# Reading a minibinder's interface with a methionine sulfoxide reductase

The target is a peptide-methionine (R)-S-oxide reductase from the green algal order Chlamydomonadales, a member of an enzyme family that repairs oxidized methionine.

Target sequence: MGAKQSKGWAPSPSADVERRIAAGSCMDVTPLTEAQREEAAAALPQASKFIVLQHGTERPFSGSTVNGYPHNHKGKGTYVCALGGLPVFSSDTKFESGTGWPSFYAPFDPEHIIEVPDFSIPMMPRVEVLDRRSGAHLGHVFDDGPRPTGKRYCINAAALRFVPQGEPLE

The binder is a helical miniprotein of 64 residues.

Starting sequence: QSRSRKLEEYIEALRYFRRSFREFRLNGGDKAQKRKLEKEFEAFLAELENDGMSFEELMKLVER

Here is the predicted structure of the unmutated complex.
Amino acid sequence: MGAKQSKGWAPSPSADVERRIAAGSCMDVTPLTEAQREEAAAALPQASKFIVLQHGTERPFSGSTVNGYPHNHKGKGTYVCALGGLPVFSSDTKFESGTGWPSFYAPFDPEHIIEVPDFSIPMMPRVEVLDRRSGAHLGHVFDDGPRPTGKRYCINAAALRFVPQGEPLE
Amino acid sequence: QSRSRKLEEYIEALRYFRRSFREFRLNGGDKAQKRKLEKEFEAFLAELENDGMSFEELMKLVER
């Protein structure tokens, strides 16, 4: 059982549920079952579990994807959720924010993520970003980003796996 | 570097952030100042979490 569950996500009750297909990407975003989520989590490094299951935040300027790409990686490709395997960001929207965390101005597909109000820090309310398939904590989104969206998706590198352009997403 | 000294540093930092957010709320300020404060606070929160310090417990110490 995961340590903490955000309000915006719930597992599928069984593997037999009707599939949820994102209209834009045409990809399956059906929530994992609890058992599938636990199985996927077992394969993750502890640093990744701290983030995706326990809603932790990695130290700035120090993170790497689960497959070893640094937080400031500039190569072309796709960032998939380490827990759910769903594409959540593209290198095409990645920008240097000066924060020390991977930053994107838009998701890969808006239906691949969930945005949930986060009041855990009373002095600074935030918006949490989850992977729609797994409910994995990815980070937060802010309104201080660049054009065209004005958004800054501030994402933990250890919540991601990077797939270089031209390689299969799986 | 004792754990006690590190805890004192966290307490002082949280007091600074609480005063700074309160001053912004009461007296205003430009958006650039608020954004800088928020980014610094995000880095502080990440440091706490990675050191295993609960924000809630630290707030209790600051409130006395």
């Amino acid at each position: 059982m995961g340590a903490k569950q955000s309000k915006g996500w719930a597992p599928s009750p069984s593997a037999d549920v009707e599939r949820r297909i994102a209209a834009g990407s045409c990809m399956d975003v059906t929530p994992l079952t609890e058992a599938q989520r636990e199985e996927a989590a077992a394969a993750l490094p502890q640093a990744s579990k701290f983030i995706v299951l326990q809603h932790g935040t990695e130290r700035p300027f120090s993170g790497s994807t689960v497959n070893g790409y640094p937080h400031n990686h500039k190569g072309k490709g796709t960032y998939v959720c380490a827990l759910g395997g769903l594409p959540v960001f593209s290198s095409d929207t990645k920008f240097e924010s000066g924060t020390g965390w991977p930053s994107f101005y838009a998701p890969f597909d808006p239906e691949h993520i969930i945005e949930v109000p986060d009041f855990s820090i009373p002095m600074m309310p935030r918006v949490e970003v989850l992977d729609r398939r797994s409910g994995a904590h990815l980070g937060h989104v802010f309104d201080d980003g660049p054009r065209p969206t004005g958004k800054r998706y501030c994402i933990n590198a250890a919540a991601l796996r990077f797939v270089p352009q031209g390689e299969p997403l799986e | 570097q004792s754990r006690s000294r590190k805890l004192e540093e966290y307490i002082e930092a949280l007091r600074y952030f609480r005063r700074s957010f309160r001053e912004f709320r009461l007296n205003g300020g430009d958006k650039a100042q608020k954004r800088k404060l928020e980014k610094e606070f995000e880095a502080f929160l990440a440091e706490l979490e990675n050191d295993g310090m609960s924000f809630e417990e630290l707030m209790k110490l600051v409130e006395r």

The site consists mostly of loops. The target's Ile121, Pro122, Met123 and Met124 form a hydrophobic stretch, Trp101 and Phe142 add aromatic surface, Thr57 and Arg59 offer polar partners, and acidic Asp144 lies near basic Arg152. The binder lays its second helix across these features, with contributions from its first and third.

All structures and effects on binding here come from computation, and none from laboratory measurement. Each variant is built from, and compared with, the incumbent, the best design up to that point.

## The second helix and the Asp144 edge

The combination of R35A, F41W and L45E is predicted to be highly unfavorable for binding. The variant has no reliable placement on the target, so only the old contacts offer clues. The binder's Phe41 rests against the target's Ile121, Met123 and Met124, and its Leu45 against Ile121. Tryptophan may crowd this patch, glutamate brings charge to it, and alanine cannot keep the salt bridge from binder Arg35 to target Asp144. Any of these could contribute.

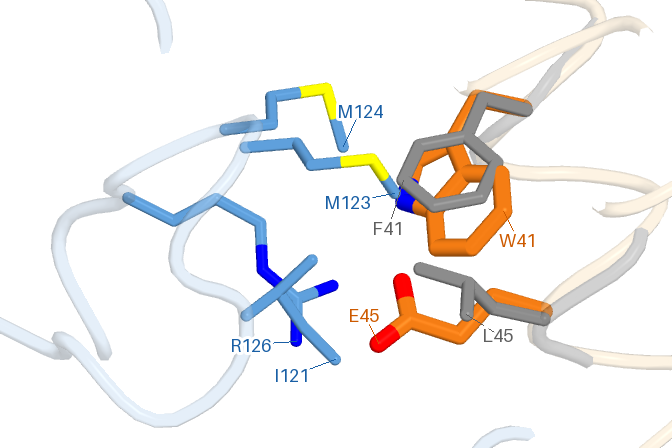
F41W and L45E, overlaid on the incumbent's pose near target Ile121, Met123 and Met124, with old side chains gray, new ones orange and target residues blue. These views use one predicted model apiece and draw its polar contacts as dashes; the discussion ignores those that don't recur across predictions.

In this binder, R18M, R35H, E38Q and N50H together sharply reduce predicted binding. Again the modelled arrangement is uncertain. The replacements alter contacts all along the site: binder Arg18 with target Met123, Arg35 with Asp144, Glu38 with Met124, and Asn50 with Thr57 and Arg59. A histidine ring may be unable to reproduce the asparagine's hydrogen bond to the Thr57 backbone, but its effect is not isolated.

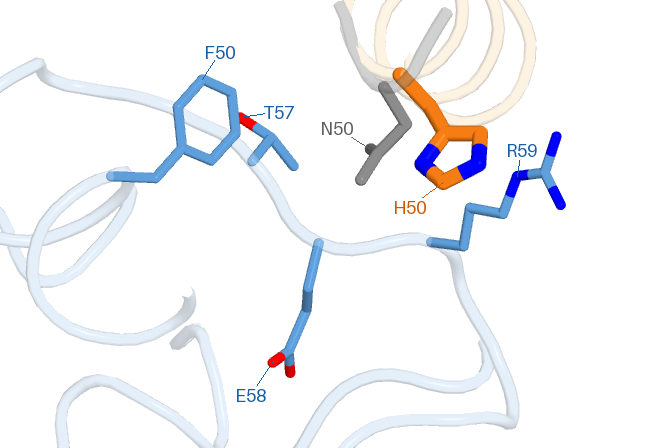
N50H beside target Phe50, Thr57, Glu58 and Arg59.

The binder is changed by R35N alone. What follows for predicted binding is enhancement. Binder Arg35 forms a salt bridge with target Asp144, but also sits close to the positive Arg152. Asparagine keeps touching Asp144 while giving up both the bridge and the repulsion, which suggests that the charge was a poor bargain here. Elsewhere, binder Glu49 meets target Phe50 and binder Lys39 moves against Arg152, so charge relief is probably only part of the story. R35N is carried forward.

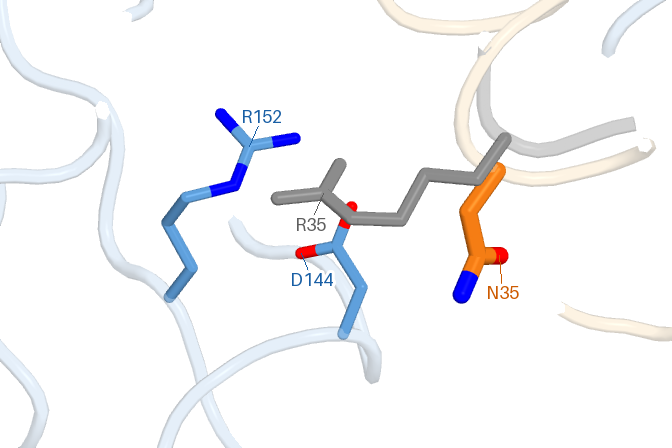
R35N with target Asp144 and Arg152.

## The hydrophobic stretch and its flanks

The set N35Q, F41L and F55M is expected to be very unfavorable for binding. Binder Gln35 only grazes target Asp144, and Leu41 keeps the target's Met123 and Met124 but no longer reaches Ile121. Binder Met55 still meets Ile121, as the phenylalanine did. Although binder Met59 gains contact with target Pro122, several others fall away, including Glu49 with target Phe50. One plausible reading is that leucine is too small to span the stretch.

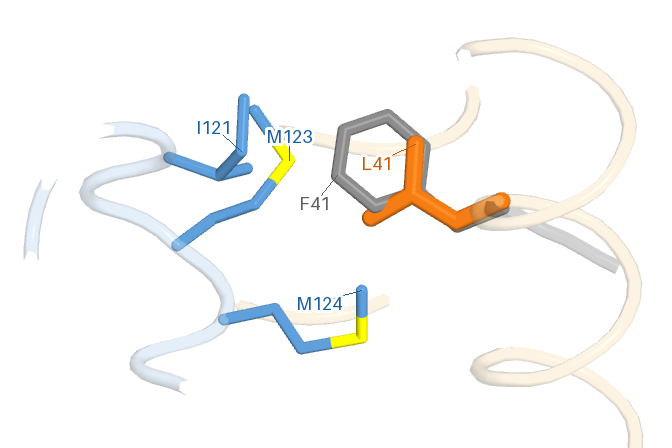
F41L against target Ile121, Met123 and Met124.

In this binder, K39L, A43M and E47L greatly reduce predicted binding. Binder Met43 reaches the target's Pro60, Phe61 and Trp101, where alanine only brushed Trp101. However, Leu47 cannot keep the glutamate's salt bridge to target Arg59, Leu39 retains Thr99 but loses Arg152, and binder Glu49 slips off target Phe50 and Gly56. The added hydrophobic contact apparently fails to make up for the other changes.

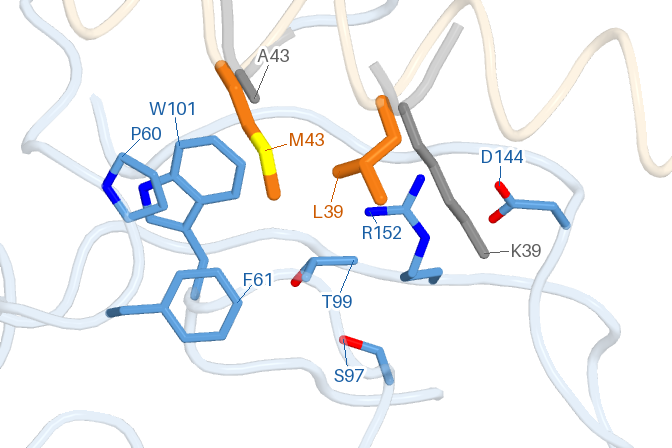
K39L and A43M among target Pro60, Phe61, Thr99, Trp101 and Arg152.

The binder next receives F21Y, L45K and E49L. What follows is severe impairment of predicted binding, with no dependable model of the complex. Tyrosine adds a hydroxyl where binder Phe21 meets target Met123 and Met124, and lysine puts a charge where Leu45 meets Ile121. Leucine at 49 cannot make the glutamate's hydrogen bond to the target's Thr57 backbone. Each is a possible mismatch of polarity.

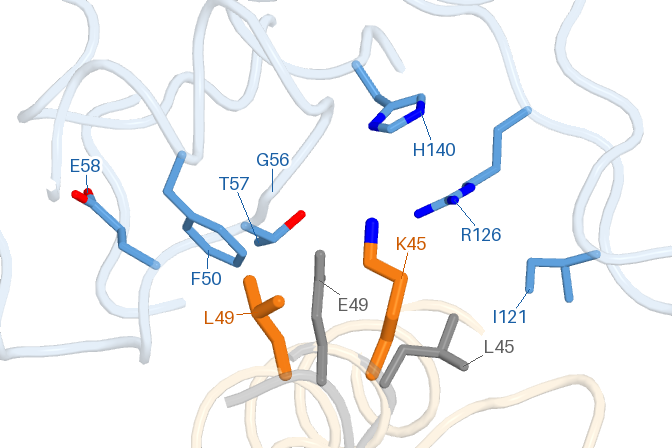
E49L and L45K, overlaid on the incumbent's pose near target Phe50, Thr57 and Ile121.

## Around Asp144 and Trp101

The combination of E38R, K39R, E47N and M53F is predicted to be favorable for binding. Binder Arg38 keeps the contact with target Met124 and adds a salt bridge to Asp143. Arg39 bridges to target Asp144 and hydrogen-bonds to the backbones of Ser97 and Asp144, although it remains near Arg152. Arginine's broad guanidinium group can serve several acceptors at once, which may offset that repulsion.

Meanwhile, binder Asn47 gives up the salt bridge to target Arg59, and Phe53 makes no lasting target contact. Binder Asn50 gains a backbone hydrogen bond to Arg59, while Glu49 loses its bond to Thr57. The arginines are the likeliest contributors, but the gain belongs to the group, and all four replacements enter the incumbent.

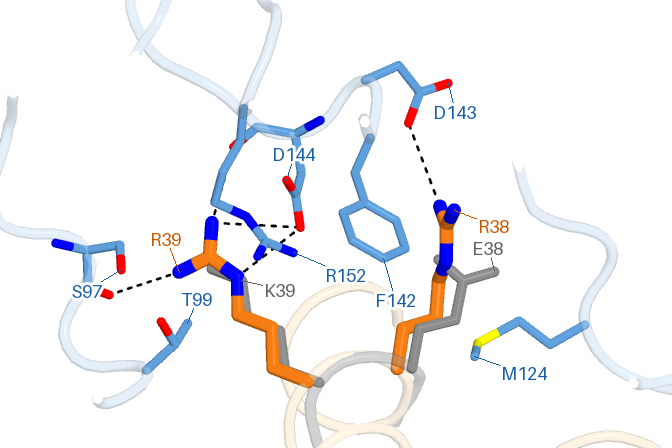
K39R and E38R near target Ser97, Met124, Asp143, Asp144 and Arg152.

In this binder, R39K, F41L, N47Q and F55L are expected to reduce binding drastically. The variant finds no convincing position on the target. Lysine may not sustain binder Arg39's hydrogen bonds, and the leucines remove aromatic rings that both touch target Ile121. Binder Asn47 has only glancing contacts, making it a less obvious suspect. This is the second large setback to include F41L, both times with position 55 changed too.

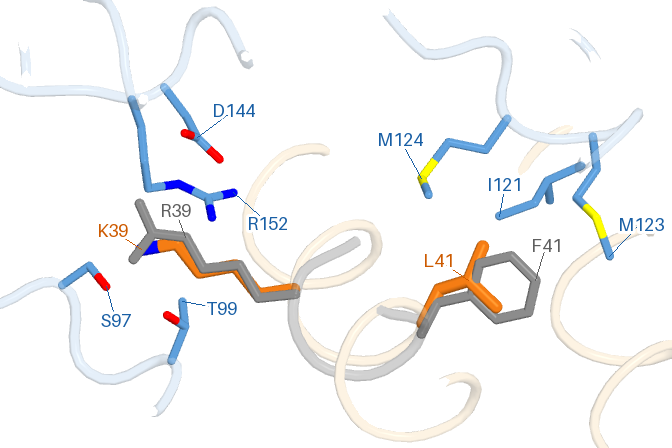
R39K and F41L near target Ser97, Ile121, Met123, Met124 and Asp144.

The binder is changed by A13E, E42M and S54T. What follows for modelled binding is enhancement. Binder Glu42 lies among the target's Trp101, Met124, Arg126 and Phe142, with a salt bridge to Arg126. Methionine keeps those neighbors without the bridge, and its flexible, nonpolar chain probably suits this largely hydrophobic pocket better than a carboxylate that must shed water. Binder Glu49 regains its bond to target Thr57 and Phe55 reaches Met123, while Arg39 lets go of Ser97. Positions 13 and 54 have no steady contacts, though they could act through the fold. All three replacements are kept.

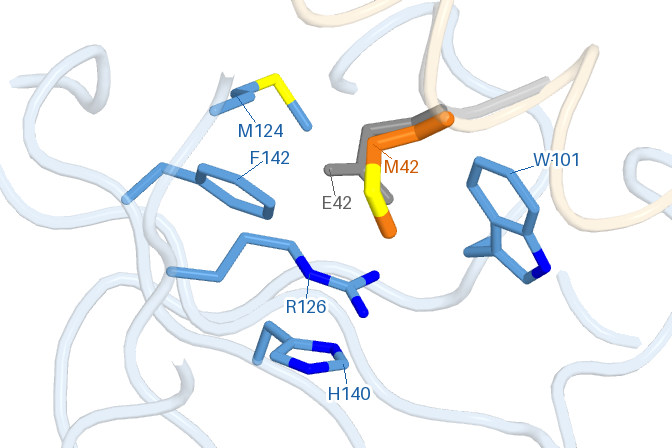
E42M among target Trp101, Met124, Arg126, His140 and Phe142.

## The outer surface and the contact face

The set Q1M, E56K and L61A is predicted to be roughly neutral for binding. These binder positions, at the amino terminus and in the third helix, have no persistent contact with the target before or after. That fits the lack of effect, and the incumbent stays.

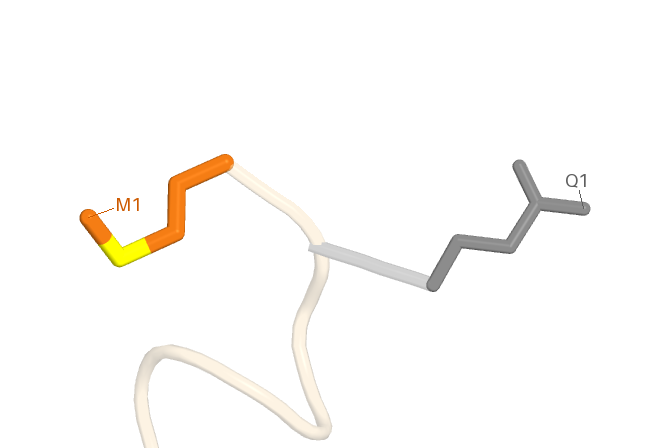
Q1M, with the incumbent overlaid on the variant's pose and no target residue near enough to draw.

In this binder, N35H, R39K, F41W and A46E steeply reduce predicted binding. No trustworthy pose emerges. The first two replacements alter the binder's contacts with target Asp144, and the third enlarges the ring on the hydrophobic stretch. The last puts a longer, charged side chain where binder Ala46 sits against target Thr57 and Trp101. Their effects cannot be separated here.

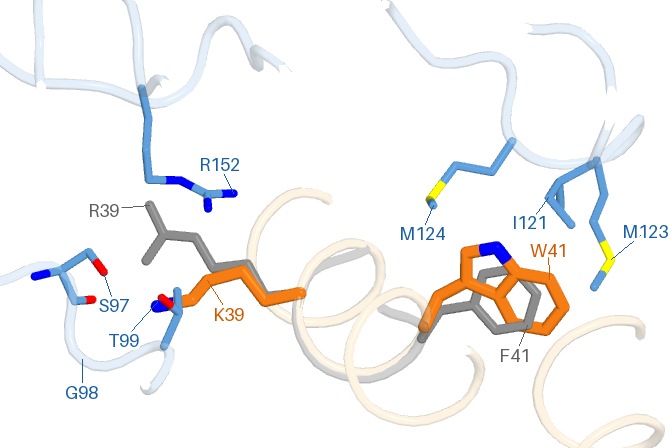
F41W and R39K, overlaid on the incumbent's pose near target Thr99, Ile121, Met123, Met124 and Arg152.

The binder is changed by E56K alone. What follows for predicted binding is essentially no net effect. Neither side chain engages the target, so even a charge reversal appears tolerable at this spot in the third helix. It is not adopted.

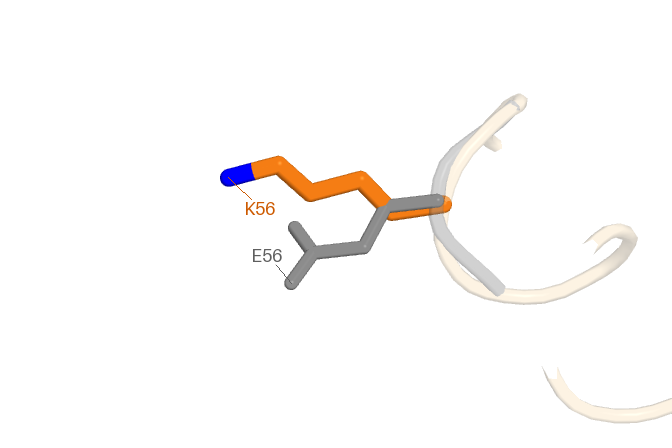
E56K, with no target residue close enough to show.

The single replacement N50E is predicted to be strongly unfavorable for binding. Binder Asn50 hydrogen-bonds to the target's Thr57 backbone and makes a backbone hydrogen bond with Arg59. Glutamate still touches Arg59, but loses both bonds and forms no salt bridge. Binder Asn47 picks up a bond to Arg59, yet farther away Arg39 loses its bond to the target's Asp144 backbone. The short amide, which can donate a hydrogen bond as a carboxylate cannot, may help hold the whole helix in register.

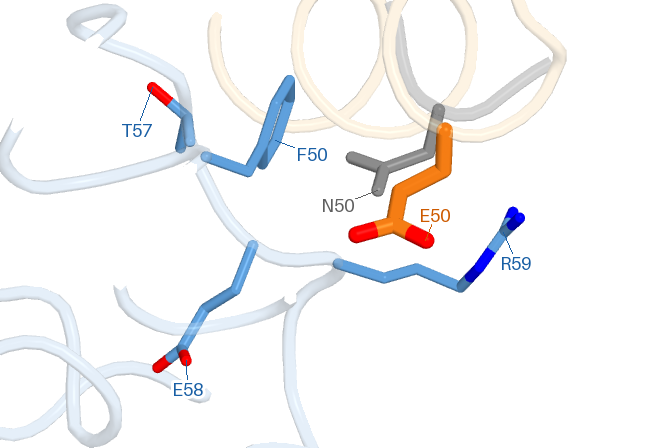
N50E beside target Phe50, Thr57, Glu58 and Arg59.

In this binder, R19A, E40K and E56K do not appreciably alter predicted binding. None of these positions, spread over all three helices, holds a contact with the target in either design. The overall charge seems to have some latitude, and the incumbent is retained.

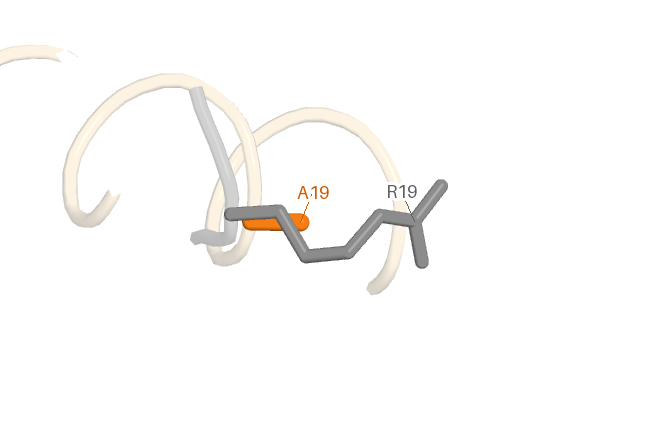
R19A, with no target residue within drawing range.

## Between Trp101 and the Thr57 loop

The binder is changed by F41M, M42D and A46K. What follows is major impairment of expected binding, and the placement becomes uncertain. Methionine removes the ring from the target's hydrophobic stretch, while aspartate puts a short, charged group into the pocket by target Trp101 and Phe142. Lysine needs much more room than binder Ala46. All three are plausible liabilities.

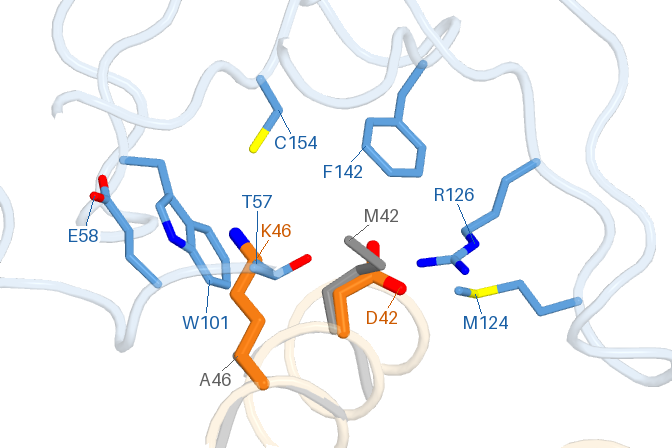
M42D and A46K, overlaid on the incumbent's pose near target Thr57, Trp101, Arg126 and Phe142.

A46E by itself is predicted to be highly unfavorable for binding. This one replacement is enough to leave the complex without a credible pose. Binder Ala46 fits its methyl group against target Thr57 and Trp101, and glutamate probably finds too little space there. Its charge could add to the cost, but size would also account for the variant carrying lysine.

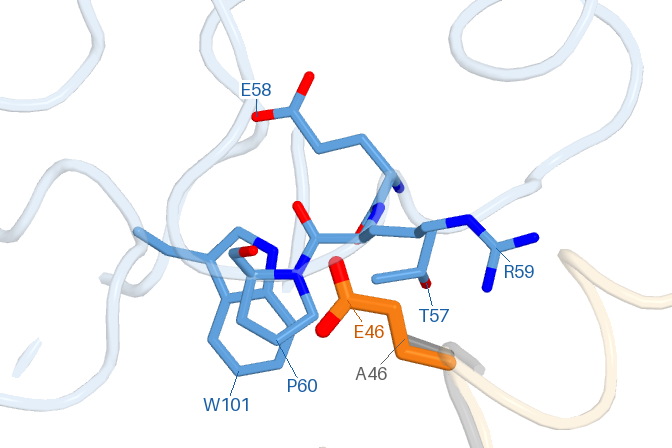
A46E, overlaid on the incumbent's pose near target Thr57, Arg59 and Trp101.

In this binder, L14I, L45I and A46L greatly reduce modelled binding. The chemistry stays hydrophobic, yet the pose is again unresolved. Binder Leu14 only skims target Met123, while isoleucine at 45 changes the shape presented to target Ile121. Leucine at 46 adds bulk without charge, consistent with a size limit there, although the other replacements prevent a firm conclusion.

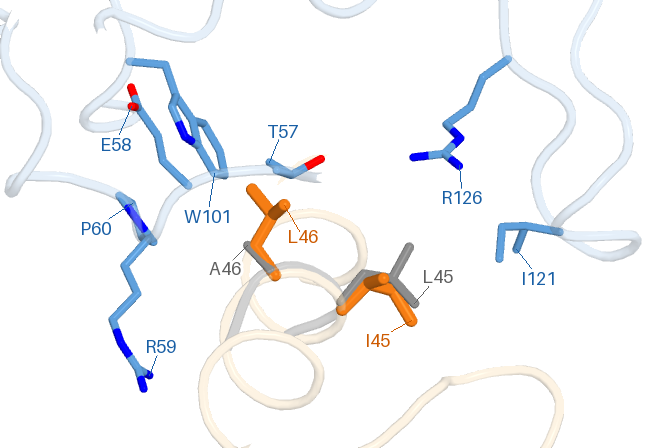
A46L and L45I, overlaid on the incumbent's pose near target Thr57, Trp101 and Ile121.

The binder receives L14I, A46E, N47L and N50D. What follows for predicted binding is severe impairment, with no well-defined placement. Binder Leu14 and Asn47 have only marginal contacts to lose, whereas aspartate at 50 removes the amide that bonds to the target's Thr57 backbone. Since A46E causes a large drop unaided, this variant says little about the other three.

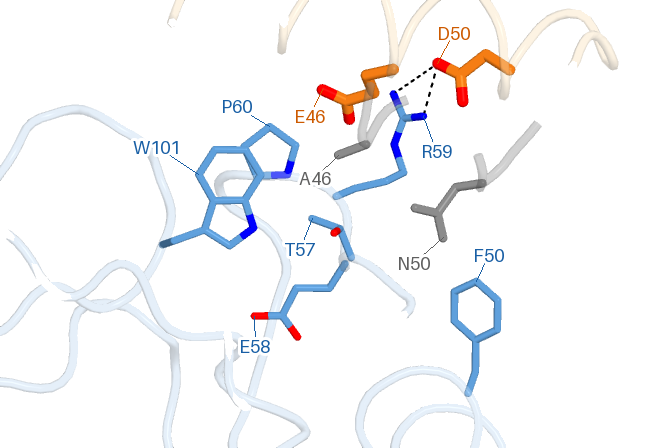
A46E and N50D near target Phe50, Thr57, Arg59 and Trp101.

## The whole interface

The best design carries A13E, R35N, E38R, K39R, E42M, E47N, M53F and S54T. It is predicted to bind far better than the starting design, and its interface is modelled with confidence.

Final sequence: QSRSRKLEEYIEELRYFRRSFREFRLNGGDKAQKNKLRREFMAFLANLENDGFTFEELMKLVER

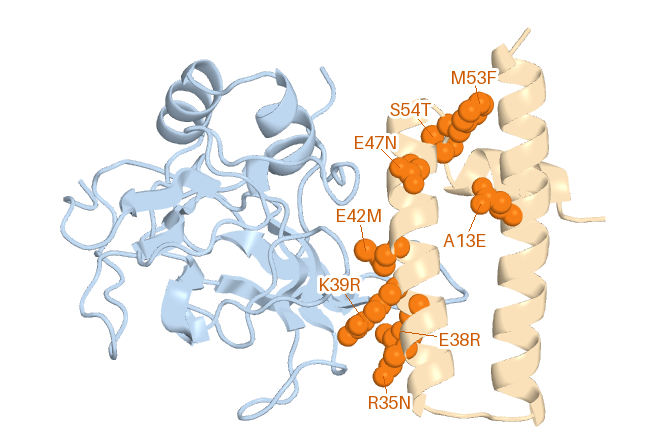
The final complex, with the target pale blue, the binder pale orange and side chains that differ from the start as orange spheres.

The predictions favor a binder that covers the target's Ile121 to Met124 stretch with phenylalanines at 21, 41 and 55 and leucine at 45. They also favor methionine at 42, in the pocket by target Trp101 and Phe142. These preferences all come from grouped replacements, so individual contributions remain uncertain.

Near target Asp144 and Arg152, the favored pattern is a neutral asparagine at binder position 35 and an arginine at 39 that reaches both the side chain and backbone of Asp144. Arg38 accompanies them against target Met124, though its salt bridge to Asp143 does not persist in the final model. At the target's Thr57 loop, the predictions favor a small alanine at binder position 46 and hydrogen bonding from Glu49 and Asn50, with Asp51 pairing with target Arg59.

The clearest things to avoid, each predicted to be costly alone, are glutamate at 46 and at 50. The models also argue, less directly, against other bulky residues at 46, charge at 45 and reshaping Phe41. A salt bridge is not always worth keeping here: the designs with better predicted binding give up several, while preserving hydrophobic cover and hydrogen bonds to the target's backbone.